# Nanobody design against a BrnT family toxin

The target, a bacterial BrnT family toxin: MNFEWNELKDQRNYKKHGIFFAEAATALFDPHAIQIPDHDSDSSEERFIALGYSIKSRLLIVVYTIRTYVGKEEVYRIISARKATKTEQKQYEK

The starting nanobody: QVQLQESGGGLVQAGGSLRLSCAVSGSISSIDEIDWYRQAPGKQRELVASLFRFGYTKYADSVKGRFTITRDNAKNTVYLQMNSLKPEDTAVYYCHADSVSGGPDPELYEYWGQGTQVTVSS

Structure prediction before any mutation:
């Protein structure tokens, strides 16, 4: 599974939420992660939301897209990440 | 491009309430989250509240239980309801949007409103 992100957004995300995108990517490997498609009305690019535990044992919400470059495998592009709220933790535990 | 316009600031007595509005226009589909920041005189700008897609929210510890961020999709407007206001809540409040853009142009990564003054008197 290949990951990418913008480094300036990664730095902003860490300053804002305390989560680096490298950690966020590990939450996508949680076998119990919940996937929620983000089908906005303007859907120029489909977004996904994962609720899963990172390698640091933090429950995260990770917003990402899947990109396919010509002649290459799918790449998971990380857009944002934060710790889950208490309400979101209840969704994960169901 | 996205434009953000704040309104609803003003002078209020301690213990009072205000509701700030952030009207959103332009390329709305490119927005990942809407936030409220504030900046008091001589202090750094700080995050107050965030609204993510699908209604998930986050608050600074200093405002939890007093402030609520909500969205009216029909009006493309995000609100910050501020209750039990304290003099330390006095600041310029800014609406901010993070974009889903990850391309080479950093000017498309985020957008700021012009700010609205909130003054809480004792």
């Amino acid at each position: 599974m290949n990951f990418e992100w913008n480094e300036l957004k990664d730095q902003r995300n860490y300053k804002k939420h305390g989560i680096f995108f490298a950690e966020a990517a590990t939450a996508l490997f949680d076998p119990h992660a919940i996937q929620i498609p983000d089908h906005d009305s303007d859907s120029s690019e489909e977004r996904f939301i994962a609720l899963g535990y990172s390698i640091k044992s933090r429950l995260l919400i990770v917003v990402y897209t899947i990109r396919t470059y010509v002649g290459k495998e799918e790449v998971y592009r990380i857009i944002s990440a934060r710790k889950a709220t208490k309400t979101e933790q209840k969704q994960y535990e169901k | 491009q996205v434009q953000l316009q704040e309104s609803g600031g003003g002078l209020v007595q301690a213990g009072g309430s205000l509701r700030l509005s952030c009207a959103v226009s332009g390329s709305i589909s490119s927005i990942d989250e809407i936030d409220w920041y504030r900046q008091a005189p001589g202090k750094q700008r700080e995050l107050v509240a965030s609204l993510f897609r699908f209604g998930y929210t986050k608050y600074a510890d200093s405002v939890k239980g007093r402030f609520t961020i909500t969205r009216d999709n029909a009006k493309n407007t995000v609100y910050l309801q501020m209750n039990s206001l304290k003099p330390e809540d006095t600041a310029v409040y800014y609406c901010h949007a993070d974009s889903v853009s990850g391309g080479p142009d950093p000017e498309l990564y985020e957008y700021w409103g012009q700010g609205t003054q909130v003054t809480v008197s004792s």

The site includes the target's basic Lys9, Arg12, Lys16, Arg47 and Arg77, an acidic loop around Asp38 to Asp42, and strands bearing Ile36, Ile49, Ile61 and Ile79. All structures and binding outcomes here are predictions, with no measurements behind them. Each trial swaps nanobody residues in the template, the best design so far. Numbering is sequential along each chain.

Trial 1. Ser29Asn changes a CDR1 hydrogen bond to target Asp42, and Asp98Asn neutralizes a CDR3 acid paired with target Arg12 and Lys16. Predicted binding is reduced. No reliable pose emerges, possibly because an amide cannot replace those salt bridges.

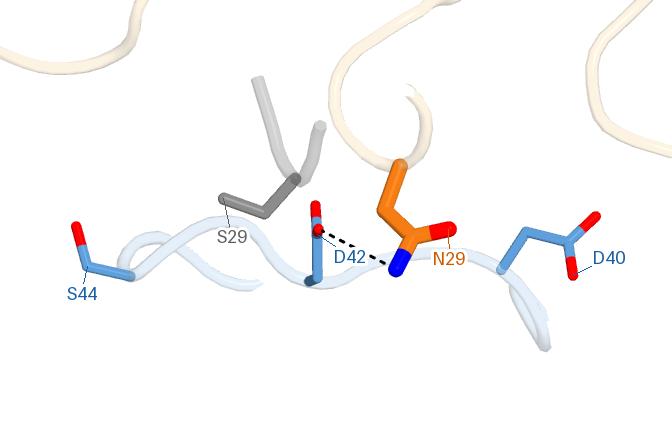
Ser29Asn near target Asp40, Asp42 and Ser44, with the old side chain gray, the new one orange and target residues blue. These views use one predicted model apiece and draw its polar contacts as dashes; some don't hold up in repeat predictions, and the text doesn't count them.

Trial 2. Asp32Asn alters a hydrogen-bond partner of target Ser80, while Ser101Gly and Pro106Leu replace residues grazing target Lys9 and Leu8. The combination is expected to hurt binding. Its placement is uncertain; lost charge or a looser CDR3 could be responsible.

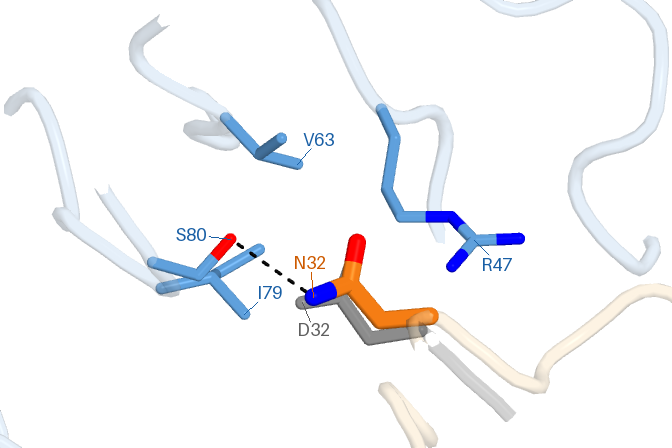
Asp32Asn with target Arg47, Val63, Ile79 and Ser80.

Trial 3. Asp35Asn removes the charge pairing with target Lys16, and Phe52Asn removes a CDR2 ring lying against target His17 and Arg82. These swaps are predicted to weaken binding. The model finds no dependable pose, plausibly because both charge pairing and packing suffer.

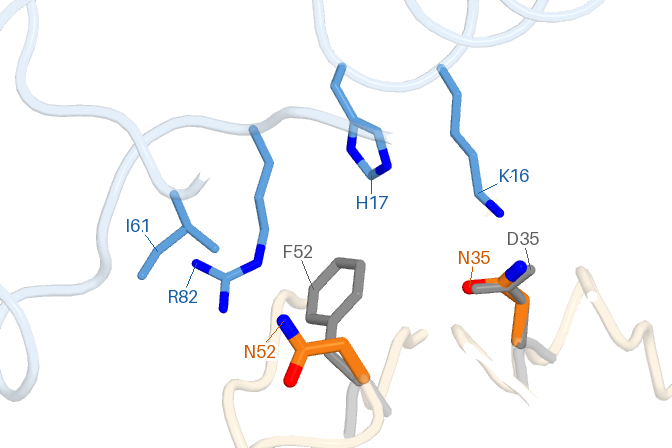
Phe52Asn and Asp35Asn with target Lys16, His17, Ile61 and Arg82.

Trial 4. Tyr56Phe takes the hydroxyl off a ring resting on target Glu88, and Gly102Tyr enlarges a residue whose backbone bonds to target Arg77. Predicted binding falls. Without a trustworthy pose, neither swap can be singled out.

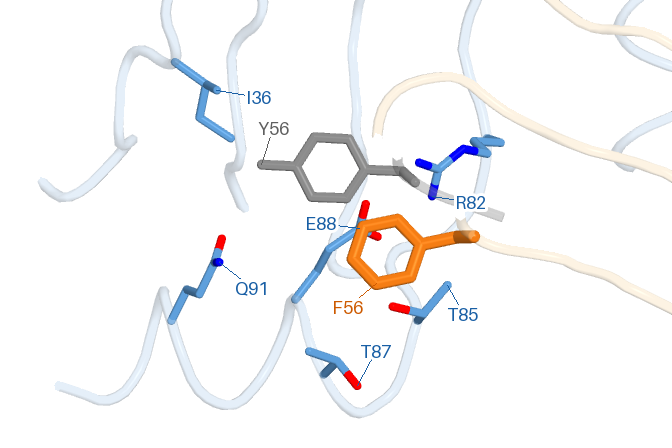
Tyr56Phe with target Arg82, Thr85 and Glu88.

Trial 5. Phe52Gln, Asp98Gly and Tyr109Ser replace, respectively, the ring on target His17 and Arg82, the acid at target Arg12 and Lys16, and the ring on target Asn6 and Leu8. Binding is expected to weaken. The nanobody has no settled position, perhaps because three contact points go at once.

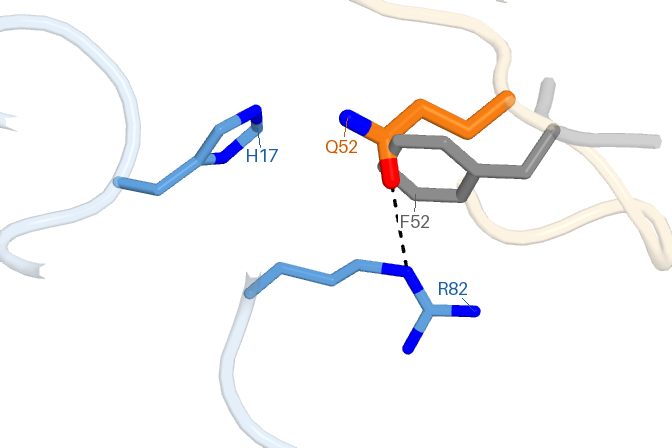
Phe52Gln with target His17 and Arg82.

Trial 6. Ser29Asp, Tyr56Ala and Gly102Gln alter the contacts with target Asp42, Glu88 and Arg77, respectively. Predicted binding is essentially unchanged. Asp29 lies against target Asp42 and Ser43, Ala56 makes only glancing contact, Gln102 makes nothing lasting, and binder Tyr109 leaves target Asn6. The original contacts appear dispensable in this combination.

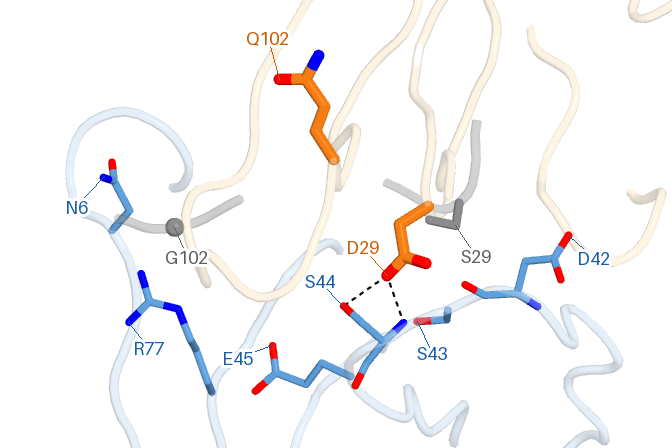
Ser29Asp and Gly102Gln with target Asp42, Ser43 and Arg77.

Trial 7. Lys58Arg replaces a residue brushing target Lys16 and His17, and Pro106Glu one brushing target Leu8. Predicted binding holds about level. In a shifted pose, Arg58 hydrogen-bonds to the target's His17 and Lys16 backbone, while Glu106 finds no regular partner. Lost CDR3 contacts with target Asn6, Arg47 and Arg77 may offset the gain.

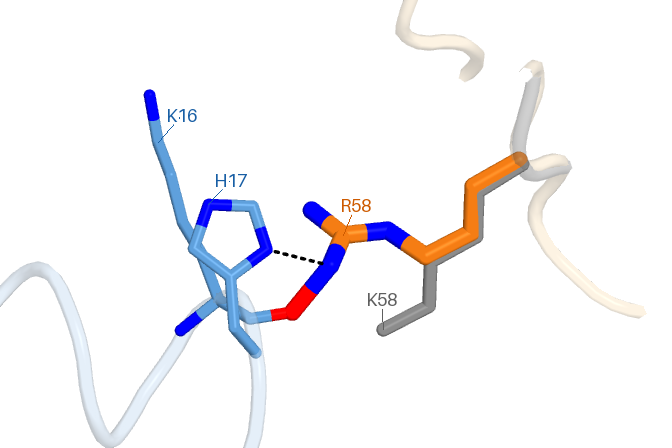
Lys58Arg with target Lys16 and His17, the old binder overlaid on the new pose.

Trial 8. Ser29Thr adds a methyl beside target Asp42, and Gly103Met adds bulk where glycine skims target Asn6 and Arg77. The pair is expected to hurt binding. No convincing pose results, and the cause is unclear, though the CDR3 turn may prefer glycine.

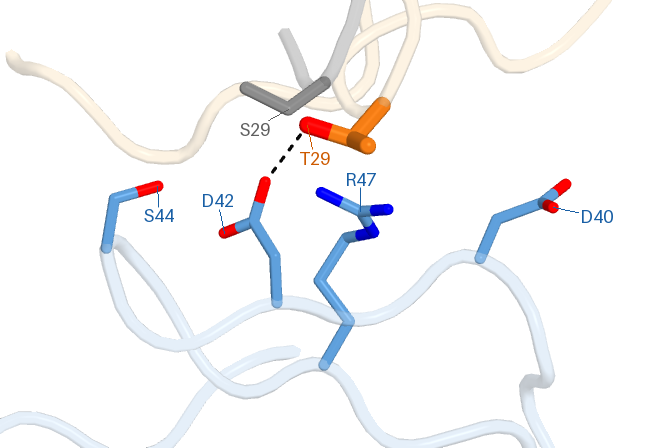
Ser29Thr with target Asp40, Asp42 and Arg47.

Trial 9. Ile31Leu changes a residue with no lasting target contact, Tyr56Phe again alters the ring on target Glu88, and Ser99Ile replaces a residue whose backbone bonds to target Lys9. Predicted binding is reduced. The pose is unresolved. Both Phe56 variants fare poorly, but Ala56 was tolerated, so the hydroxyl does not seem essential.

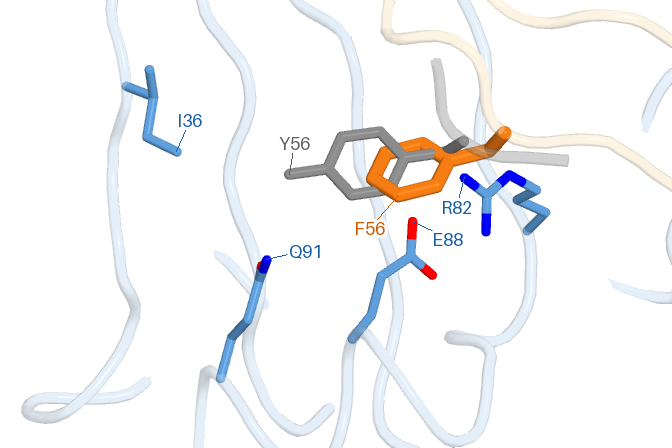
Tyr56Phe with target Ile36, Arg82 and Glu88.

Trial 10. Lys58Thr shortens the residue near target Lys16 and His17, and Glu110Asp shortens an acid paired with target Arg12. Little change in binding is predicted. Thr58 loses touch, but Asp110 keeps the salt bridge, suggesting that charge matters more than length there. The pose moves, trading several CDR3 contacts for others.

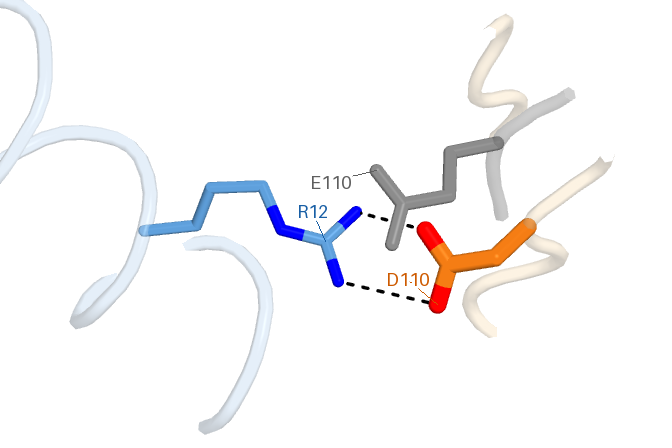
Glu110Asp with target Arg12.

Trial 11. Ser29Arg puts a base where serine bonds to target Asp42, and Gly102Asp puts an acid where the backbone bonds to target Arg77. Predicted binding improves greatly, and this becomes the template. Arg29 packs against target Asp42 and hydrogen-bonds to the target's Ser41 backbone and, through its own backbone, to target Arg47. Asp102 forms a salt bridge with target Arg77, while binder residues 101 to 103 add backbone bonds to target Asn6 and Lys9. Each new charge complements its surroundings, so both may contribute.

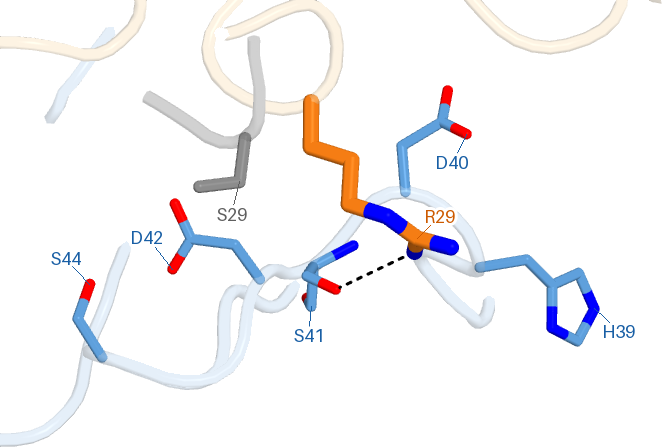
Ser29Arg with target Asp40, Ser41 and Asp42.

Trial 12. Ser99Arg replaces the residue backbone-bonded to target Lys9, and Asp105Glu lengthens an acid with no stable contact. The swaps are predicted to strengthen binding, and both enter the template. Their own contacts do not explain this: Arg99 sits near the like-charged target Arg47, and Glu105 only grazes target Arg77. The benefit may come from a pose shift, which costs binder Arg29 two hydrogen bonds but pairs binder Asp32 with target Arg47 and binder Glu33 with target Lys9.

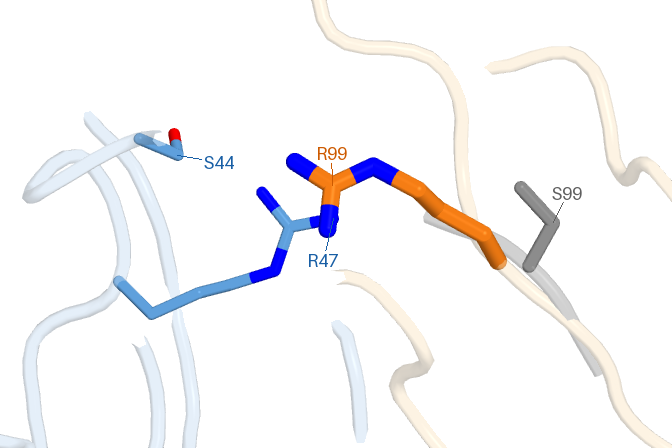
Ser99Arg with target Ser44 and Arg47, the old binder overlaid on the new pose.

Trial 13. Asp32Glu lengthens the acid now engaging target Arg47 and Ile79, and Pro104Trp replaces a residue backbone-bonded to target Tyr69 and Arg77. Predicted binding drops sharply. No credible pose remains; the longer acid may fit badly, or losing proline may reshape the loop.

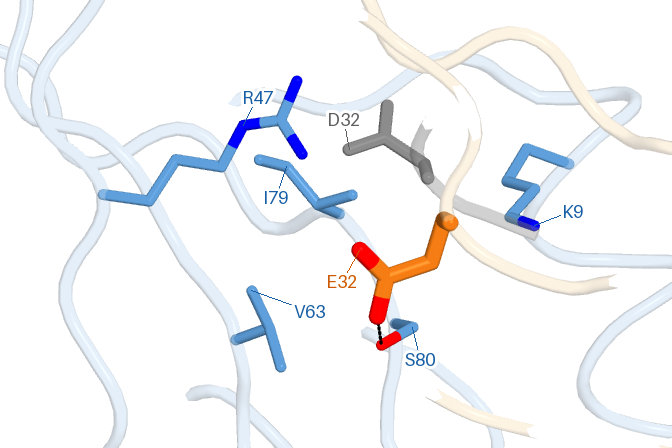
Asp32Glu with target Arg47, Ile79 and Ser80.

Trial 14. Asp98Tyr removes an acid bridging target Lys9 and Arg12, Glu105Gln neutralizes one grazing target Arg77, and Glu110Lys reverses the charge paired with target Arg12. This is expected to hurt binding severely. The model cannot place the nanobody reliably, probably because three acids vanish opposite a basic surface.

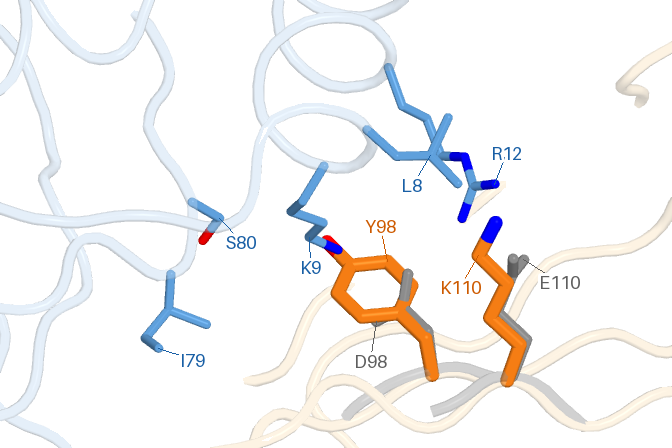
Asp98Tyr and Glu110Lys with target Leu8, Lys9 and Arg12.

Trial 15. Ser50Trp enlarges a residue just reaching target Lys16, and Glu110Tyr replaces a salt-bridge partner of target Arg12. Predicted binding is reduced. Trp50 packs against target Lys16 and His17, but Tyr110 makes only faint contact, and binder Asp98 also lets go of target Arg12. Extra packing apparently cannot repay two lost salt bridges.

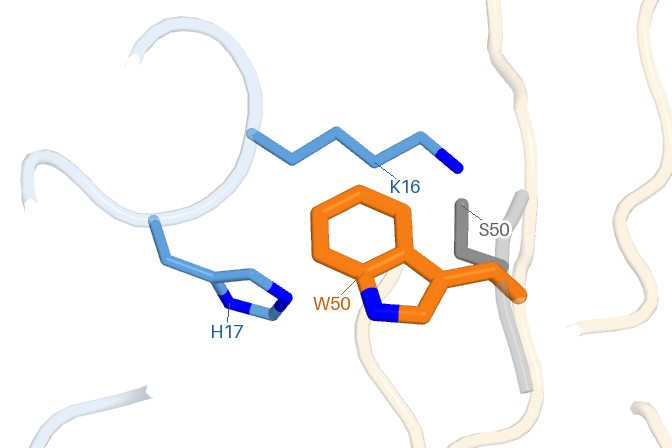
Ser50Trp with target Lys16 and His17.

Trial 16. Tyr56Arg replaces a ring now lying on target His17, Arg82 and Thr85, and Gly103Gln changes a residue backbone-bonded to target Arg77. The pair is predicted to weaken binding markedly. Gln103 keeps its bond, but Arg56 presses against target Arg82, and binder Asp98 loses target Arg12. Repulsion between the arginines is a likely contributor.

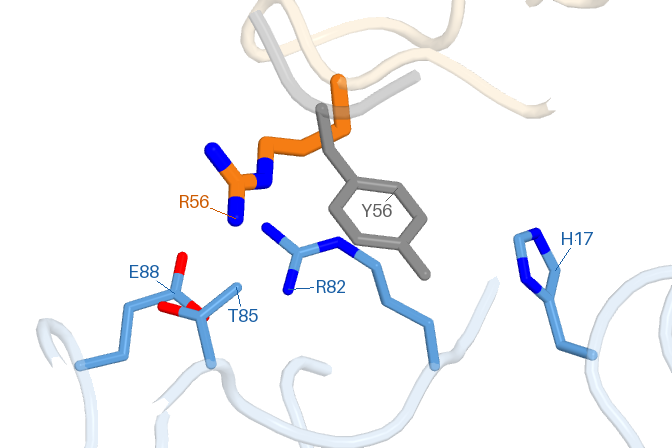
Tyr56Arg with target His17, Arg82, Thr85 and Glu88.

Trial 17. Glu33Asp shortens an acid bridging target Lys9 and Lys16, Phe52Tyr adds a hydroxyl to the ring on target His17, and Phe54Leu replaces a ring on target Ile36 and Ile49 whose backbone bonds to target Asp40. Predicted binding is improved, and all three are kept. Asp33 retains only target Lys9, Tyr52 covers target Lys16 and His17, and Leu54 reaches target Ile61 as well as Ile36 and Ile49. Better packing may outweigh the lost polar contacts, though no swap is tested alone.

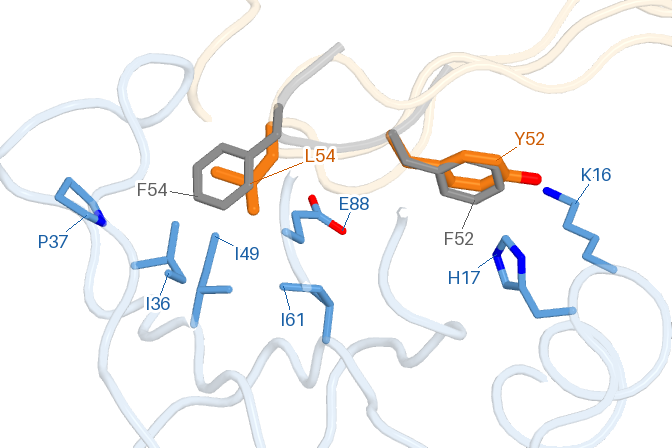
Phe54Leu and Phe52Tyr with target Lys16, His17, Ile36, Ile49 and Ile61.

The best design carries Ser29Arg, Glu33Asp, Phe52Tyr, Phe54Leu, Ser99Arg, Gly102Asp and Asp105Glu. Its interface is confidently modelled, and its predicted binding far exceeds the starting design's.

The final sequence: QVQLQESGGGLVQAGGSLRLSCAVSGSIRSIDDIDWYRQAPGKQRELVASLYRLGYTKYADSVKGRFTITRDNAKNTVYLQMNSLKPEDTAVYYCHADRVSDGPEPELYEYWGQGTQVTVSS

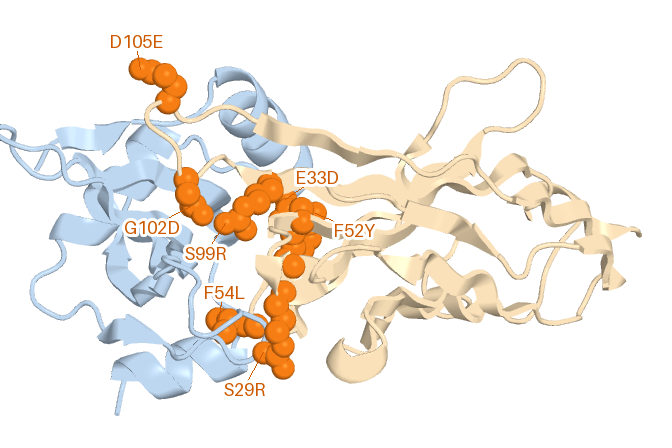
The whole final complex, target pale blue and binder pale orange, with side chains that differ from the start as orange spheres.

The predictions favor acids facing this target's basic residues. Binder Asp33, Asp35, Asp98 and Glu110 cover target Lys9, Arg12 and Lys16, while binder Asp32 and Asp102 both end up paired with target Arg47. The target's acidic loop suits arginines at binder positions 29 and 53, the latter untested by any swap. Packing favors an aromatic ring at binder position 52 against target His17, and leucine at 54 among the target's isoleucines. Binder residues 101, 103 and 104 hold target Arg77 through their backbones, so preserving that loop's shape looks prudent.

The predictions argue against removing the acids at binder positions 32, 35, 98 and 110, placing amides at 52 or arginine at 56, and adding bulk at 103 or 104. Every trial combines swaps, so these preferences are inferences about individual positions.